Q: The target is the regulatory protein RecX from Cardiobacterium.

Target sequence: MSSSDDARRAIEARCLAALGRREYSRAELAAKLGEFPAEDVAAVLETLAERGWQSDARFAESYLRGHRGYGRLKIRHELEARGIRGELLRETLDSADWFAAAREVYQKKYSAPATTPQERAKRQRFMAQRGFSYEEIQQAMTATQDEA

Starting binder sequence: PSVEERERMVEEVLREMSLGELGDELEEASGDLAEAVEAGDREAAEWTARYIEVILRLIREQLAQ

Backbone model:
């Protein structure tokens, strides 16, 4: 009774402070609250979501905005790791133009066309590590070559 | 909730913290700021910087007591 009420107030205060700093997924907040009883954590997180203080949808949008240098494959993985799944995940990923993102990253990093097979391969590996698909990388490299 | 409502809620929560708890929050917010800066997320960095300003103000108020 008093102990559970104290725990929930402490959980709420910590969640609201965190949410004041930035958006968080529900899974991220739960991971920060491991020292509290899981039942109390779940109850508080449900209430905060119902009241609109926490939103997985806002978190996913914010994450995408803050990671514009990465491709669909990496962003999907990172969002999944933070508990974003299903229709929300698909809608979030579909909201971005990944071909445009690849071109922007490539053109910011490289000012001239690659002139050797070795340089092309190096650039392809860089872009792949950022999570871009083969098709996106090839289009980005071709578009830059045509503009030169 | 609106941006203004969130800011008011955050300040109310922070006002209930001890000086030690405010120090812990500053450490967390500093990490969030560094991450936002490294990611190039200007909007997140500006928001977090404002959050830190509130923490520092409240710390100074408590120290002036």

A: Every structure and outcome here is a computed prediction, not a laboratory measurement.

Q: The first trial is D41Y. True or false: relative to the starting binder, it is predicted to favor binding.

A: False; it is predicted to disfavor binding, so the start remains the incumbent, the best design so far. Asp41, in a binder loop, rests against target Gly66. With tyrosine the binder has no reliable placement, perhaps because the ring is too bulky for that close approach.

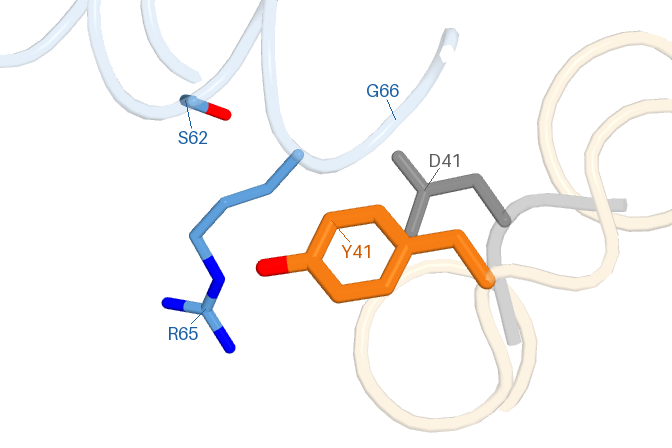
D41Y near target Ser62, Arg65 and Gly66, with the old side chain gray, the new one orange and target residues blue. These views use one predicted model apiece and draw its polar contacts as dashes; the text follows the consensus of the predictions, so the two can differ.

Q: How does the variant with P1A, E5D and A29L stack up against the incumbent?

A: Far behind it on predicted binding. Binder Pro1 lies against target Gly52 and Trp53, while binder Glu5 and Ala29 graze target Trp53 and Arg21, respectively. The variant has no dependable bound arrangement, and no single mutation can be blamed.

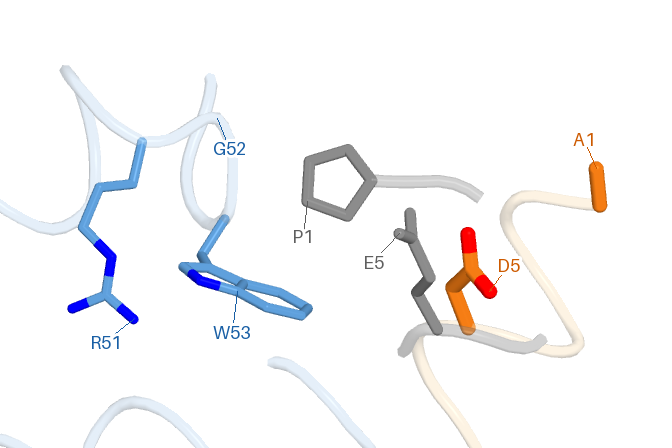
P1A and E5D laid onto the earlier design's pose, near target Arg51, Gly52 and Trp53.

Q: Which direction does binding move with A29V?

A: Sharply downward, in the prediction. Ala29, on the binder's second helix, only brushes target Arg21, yet valine leaves the docking uncertain. There is probably little room for a branched side chain beside that arginine.

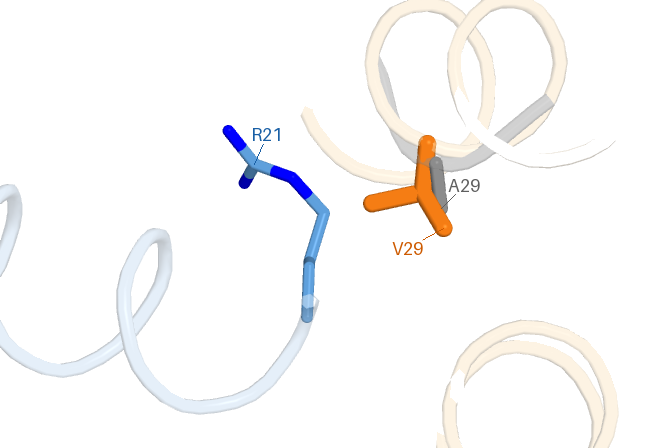
A29V laid onto the earlier design's pose, beside target Arg21.

Q: Rate E5V, E28Y and D32Y together as a modification to the binder.

A: Very harmful to predicted binding, most likely. Binder Glu28 forms a salt bridge with target Arg21, and binder Asp32 with target Arg21 and Arg22. Tyrosines cannot supply that negative charge, which may be why no convincing complex emerges, though the three mutations are not separated.

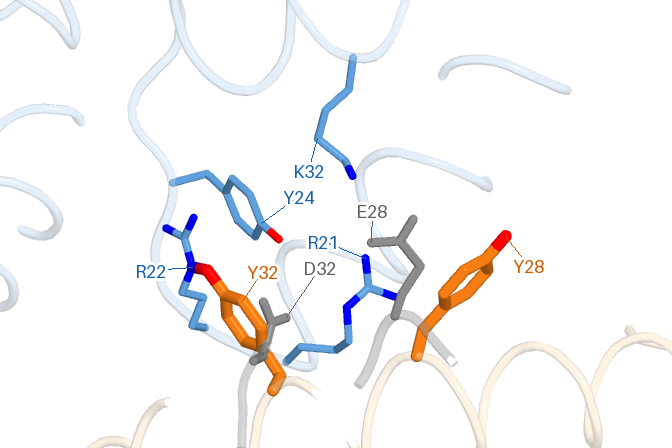
D32Y and E28Y with target Arg21, Arg22, Tyr24 and Lys32.

Q: Will R6Y let the binder engage the target more strongly?

A: No, it is expected to bind much less strongly. Arg6, on the binder's first helix, hydrogen-bonds to the backbone of target Leu19 and lies against Trp53. Tyrosine yields no trustworthy placement, suggesting that a rigid ring cannot stand in for arginine's flexible reach and charged tip.

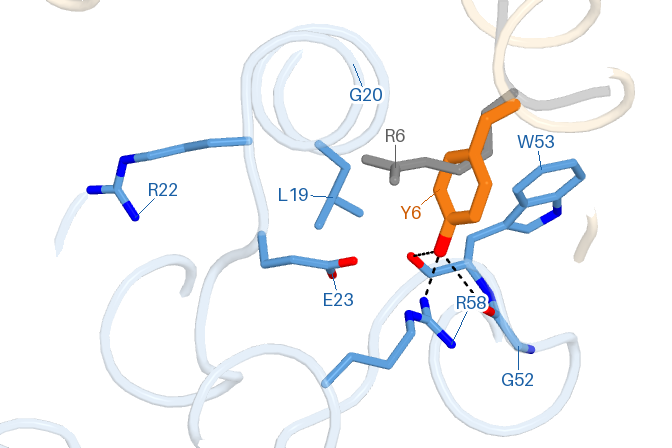
R6Y among target Leu19, Glu23, Trp53 and Arg58.

Q: How is the thermodynamic favorability of binding affected by R6A, A39T and T48W?

A: It is predicted to go down steeply, with no clear docking. The mutations remove the side chains through which binder Arg6 and Thr48 hydrogen-bond to the target backbone at Leu19 and Arg21. They also enlarge binder Ala39, which skims target Gly66. Any of these could contribute.

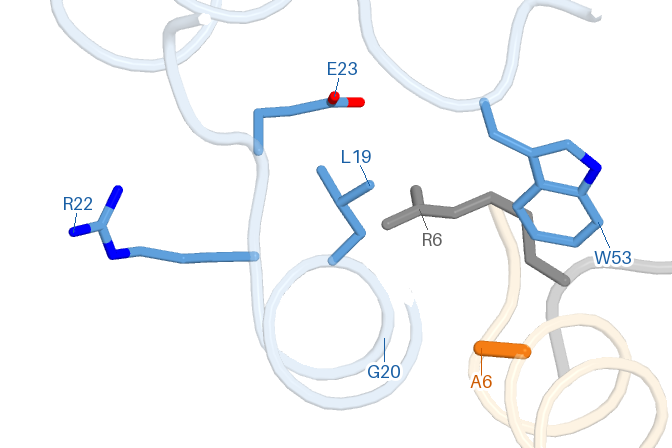
R6A near target Leu19, Gly20, Glu23 and Trp53.

Q: True or false: relative to the incumbent, R6L would favor binding.

A: False; it is predicted to disfavor binding heavily, and the binder's position becomes uncertain. Leucine could in principle cover target Trp53, but its side chain cannot hydrogen-bond to Leu19. Hydrophobic contact alone seems insufficient here.

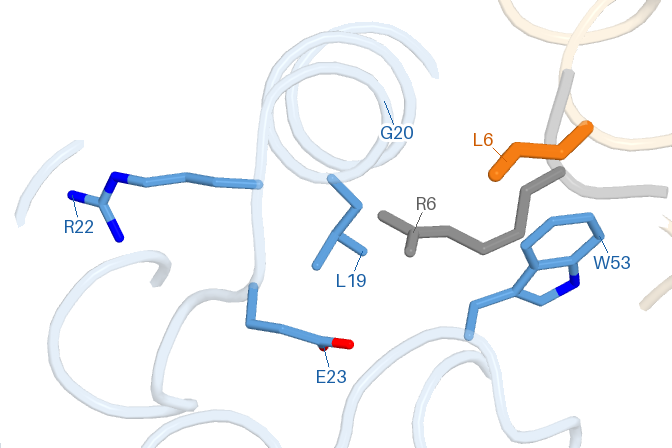
R6L near target Leu19, Gly20, Glu23 and Trp53.

Q: How does the Y51M variant stack up against the incumbent?

A: Ahead of it on predicted binding, so it becomes the incumbent. Tyr51, on the binder's third helix, hydrogen-bonds to the backbone of target Ala17 and covers Gly20 and Arg21. Methionine gives up the hydrogen bond but keeps the packing, and its flexible chain may fit this helical surface more comfortably.

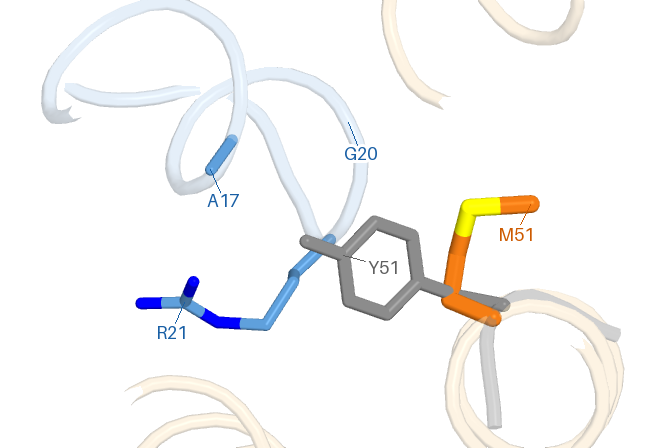
Y51M with target Ala17, Gly20 and Arg21.

Q: Which direction does binding move with A44T?

A: Strongly upward, as modelled, and the mutation is carried forward. Ala44, on the binder's third helix, has no steady target contact, whereas threonine reaches target Arg22. Binder Glu43 also regains a salt bridge with target Arg65. The slightly larger side chain plausibly fills a gap and steadies its neighbors.

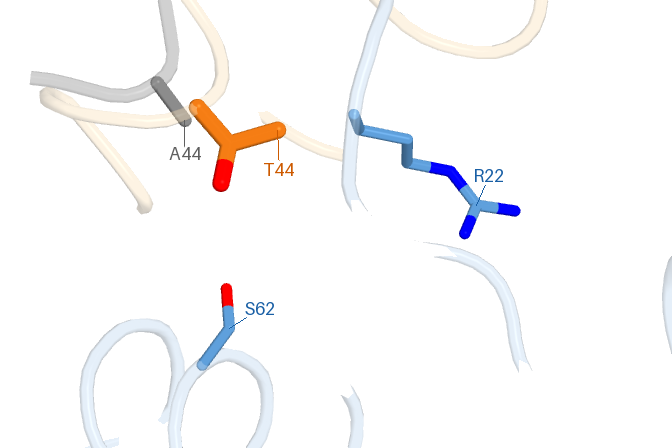
A44T with target Arg22 and Ser62.

Q: Rate V10L for its effect on binding.

A: Harmful, the prediction suggests, so it is dropped. Val10, on the binder's first helix, sits against target Gly20, and leucine reaches Ala17 too. However, binder Arg6 loses its packing against target Trp53, while binder Ala29 loses its packing and Thr48 its hydrogen bond with target Arg21. The extra bulk may wedge the surfaces apart.

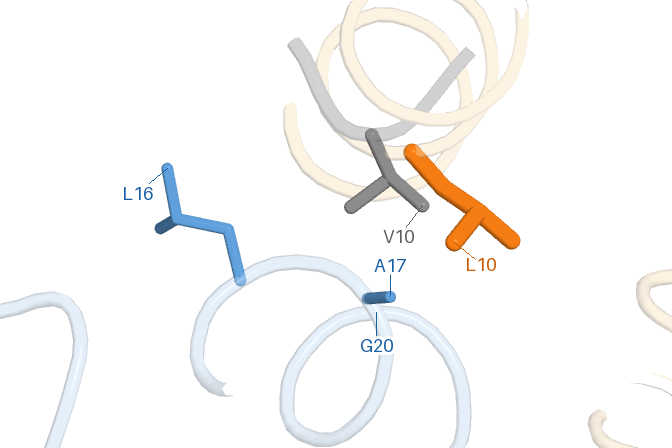
V10L with target Leu16, Ala17 and Gly20.

Q: Will R6W, L14Y and M51H let the binder engage the target more strongly?

A: No, far less strongly by prediction, with no reliable complex. In the incumbent, Arg6 forms a salt bridge with target Glu23 besides contacting Leu19 and Trp53. Binder Leu14 grazes target Ala17, and binder Met51 covers target Gly20 and Arg21. The result fits the earlier losses of Arg6, but this trial does not isolate it.

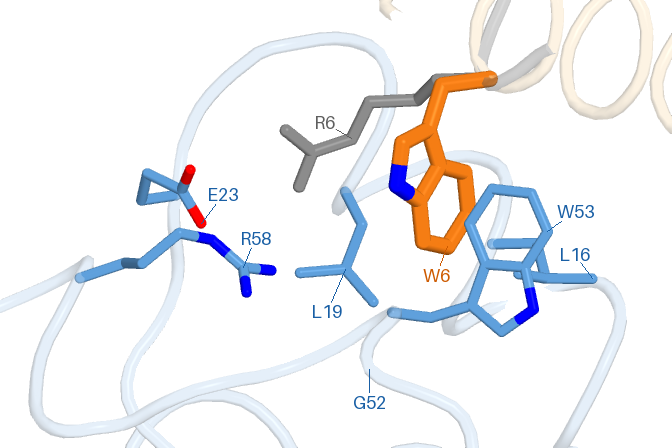
R6W laid onto the earlier design's pose, near target Leu19, Glu23, Trp53 and Arg58.

Q: How do V10A, E28D and E46R affect the thermodynamic favorability of binding?

A: It is computed to go up, and all three join the incumbent. Binder Ala10 meets target Ala17 where valine met Gly20. Binder Asp28 keeps the salt bridge to target Lys32 but not to Arg21, and position 46 has no steady contact before or after.

Elsewhere, binder Arg6 gains a hydrogen bond to the backbone of target Arg22, and binder Val13 and Leu14 settle against target Ala17. A smaller residue 10 may let the first helix sit closer, though the credit belongs to the set.

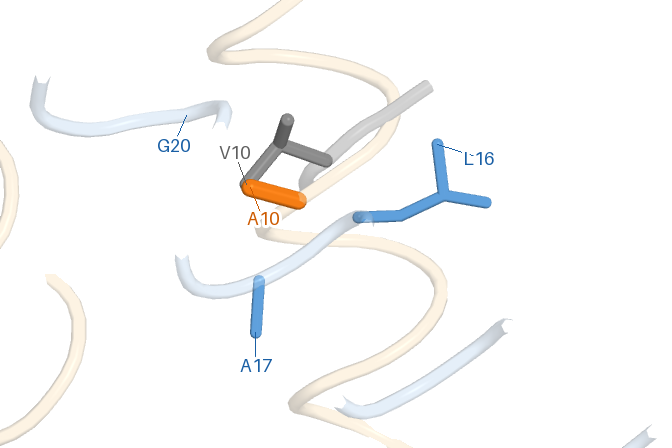
V10A with target Leu16, Ala17 and Gly20.

Q: True or false: relative to the incumbent, V13W would favor binding.

A: False; it is expected to disfavor binding. Val13, on the binder's first helix, nestles against target Ala13, Leu16 and Ala17. Tryptophan trades target Ala17 for Glu12, so the large ring probably overhangs a hydrophobic patch that valine fits.

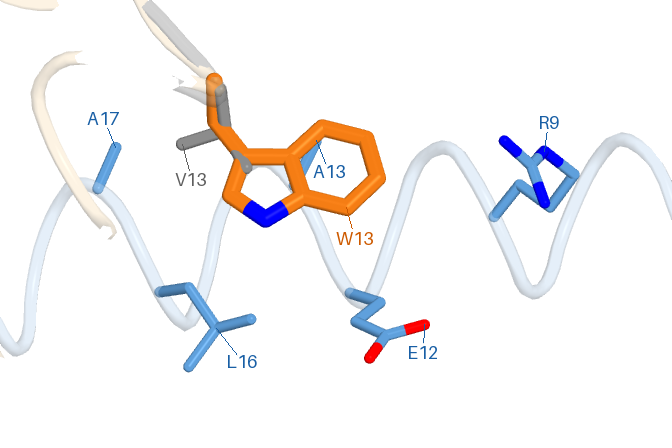
V13W with target Glu12, Ala13, Leu16 and Ala17.

Q: How does M9S stack up against the incumbent?

A: Roughly level on predicted binding, so the incumbent stays. Met9, on the binder's first helix, touches target Leu16 and Trp53, while serine keeps only Trp53. That Leu16 contact appears dispensable.

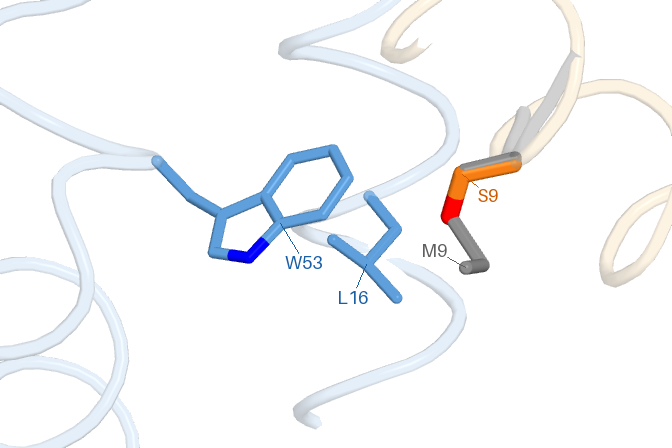
M9S with target Leu16 and Trp53.

Q: Which direction does binding move with M9L?

A: Nowhere; the prediction stays flat. Leucine preserves methionine's contacts with target Leu16 and Trp53. Since serine does about as well, this position seems tolerant of both size and polarity.

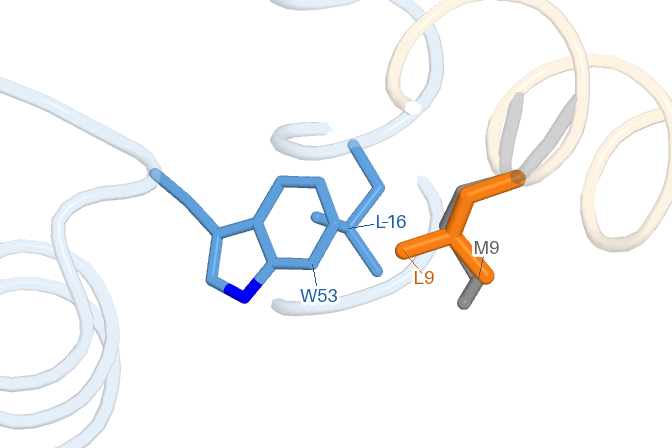
M9L with target Leu16 and Trp53.

Q: Rate L14M as a modification to the binder.

A: Most likely neutral for predicted binding. At this first-helix position, leucine and methionine both lean on target Ala17, as might be expected of similarly sized hydrophobic side chains.

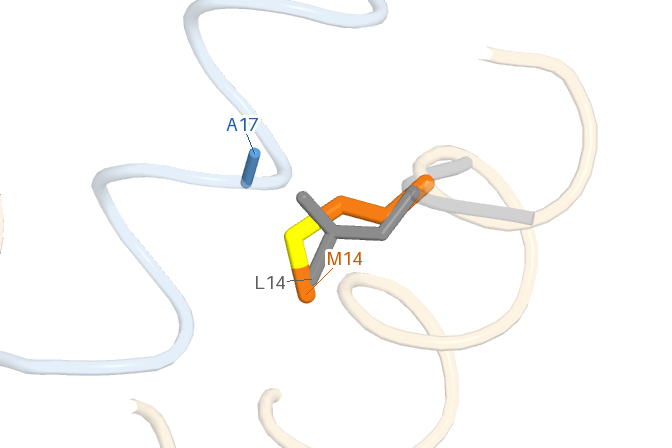
L14M beside target Ala17.

Q: Will M17Y, D28Y and T44N let the binder engage the target more strongly?

A: No, about as strongly in the prediction, and none is kept. Binder Met17, in a loop, contacts target Ala13, and binder Asp28 pairs with target Lys32; both tyrosines make only glancing contacts. Binder Asn44 exchanges packing against target Arg22 for a hydrogen bond to Ser62.

Meanwhile, binder Asp32 gains packing against target Arg21, binder Val13 leaves target Ala17, and binder Glu25 loses its salt bridge to target Arg14. Gains and losses may cancel, or each may be small.

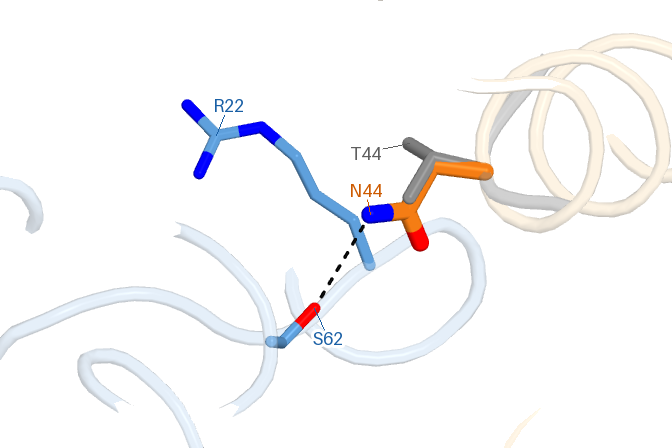
T44N with target Arg22 and Ser62.

Q: How is the thermodynamic favorability of binding affected by E25Y?

A: It is essentially unaffected, as computed. Glu25, on the binder's second helix, forms salt bridges with target Arg14 and Arg21. Tyrosine instead lies against target Ala17 and Arg21 and hydrogen-bonds to the Ala17 backbone, while binder Thr48 loses its packing against Arg21. The new contacts apparently offset the losses.

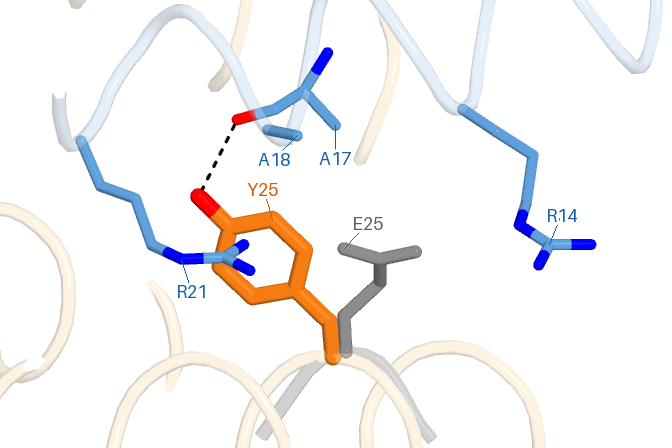
E25Y with target Arg14, Ala17, Ala18 and Arg21.

Q: True or false: relative to the incumbent, E7Y would favor binding.

A: False; predicted binding is about the same. Either side chain at this first-helix position only skims target Gly20. Binder Arg6 loses its hydrogen bonds to the target backbone at Leu19 and Arg22, as does binder Trp47 at Gly20. The contacts do not explain why this costs so little.

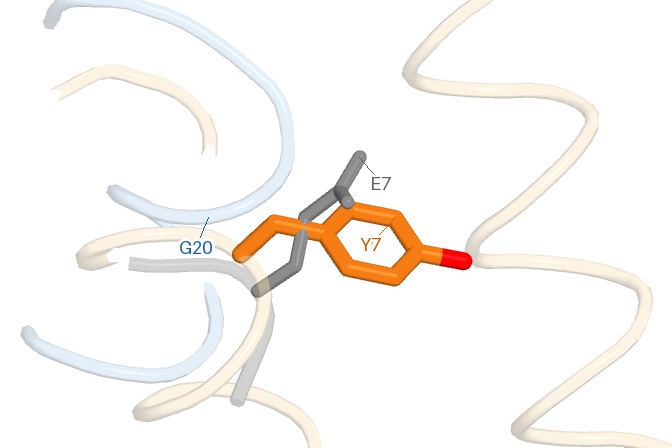
E7Y beside target Gly20.

Q: Which design is best overall?

A: The one carrying V10A, E28D, A44T, E46R and Y51M. Its interface is confidently modelled, and its predicted binding is far better than that of the start.

Final sequence: PSVEERERMAEEVLREMSLGELGDELEDASGDLAEAVEAGDRETARWTARMIEVILRLIREQLAQ

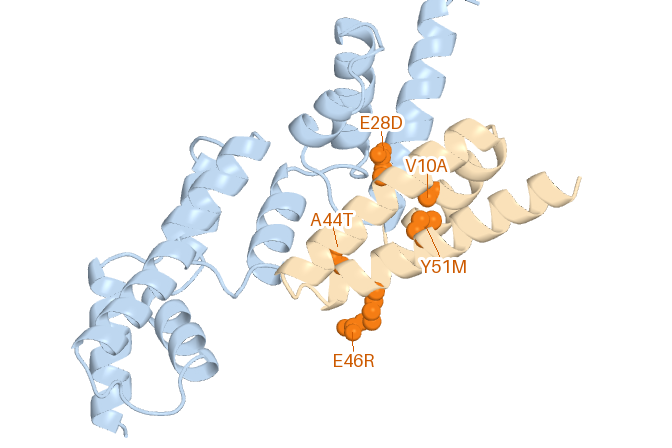
The whole final complex, with the target pale blue, the binder pale orange and side chains that differ from the start as orange spheres.

Q: What does this target want from a binder?

A: The predictions favor a close fit over target Leu16 to Arg22, with acidic binder residues facing the basic side chains, notably Asp32 against Arg21 and Arg22. They favor arginine at binder position 6, where it reaches the target backbone, Glu23 and Trp53. Every variant replacing it falls far behind.

On the binder's third helix, they favor threonine at 44 against target Arg22 and flexible, hydrophobic methionine at 51 over Gly20 and Arg21. Binder Trp47 and Thr48 hydrogen-bond to the backbone of that same stretch, although neither they nor Asp32 are varied alone.

Binder positions 7, 9, 14 and 25 tolerate the alternatives tried. What the predictions discourage is added bulk where the surfaces seem to sit close: they prefer a small residue at binder position 10, compact valine at 13, alanine at 29, and aspartate over tyrosine at 41.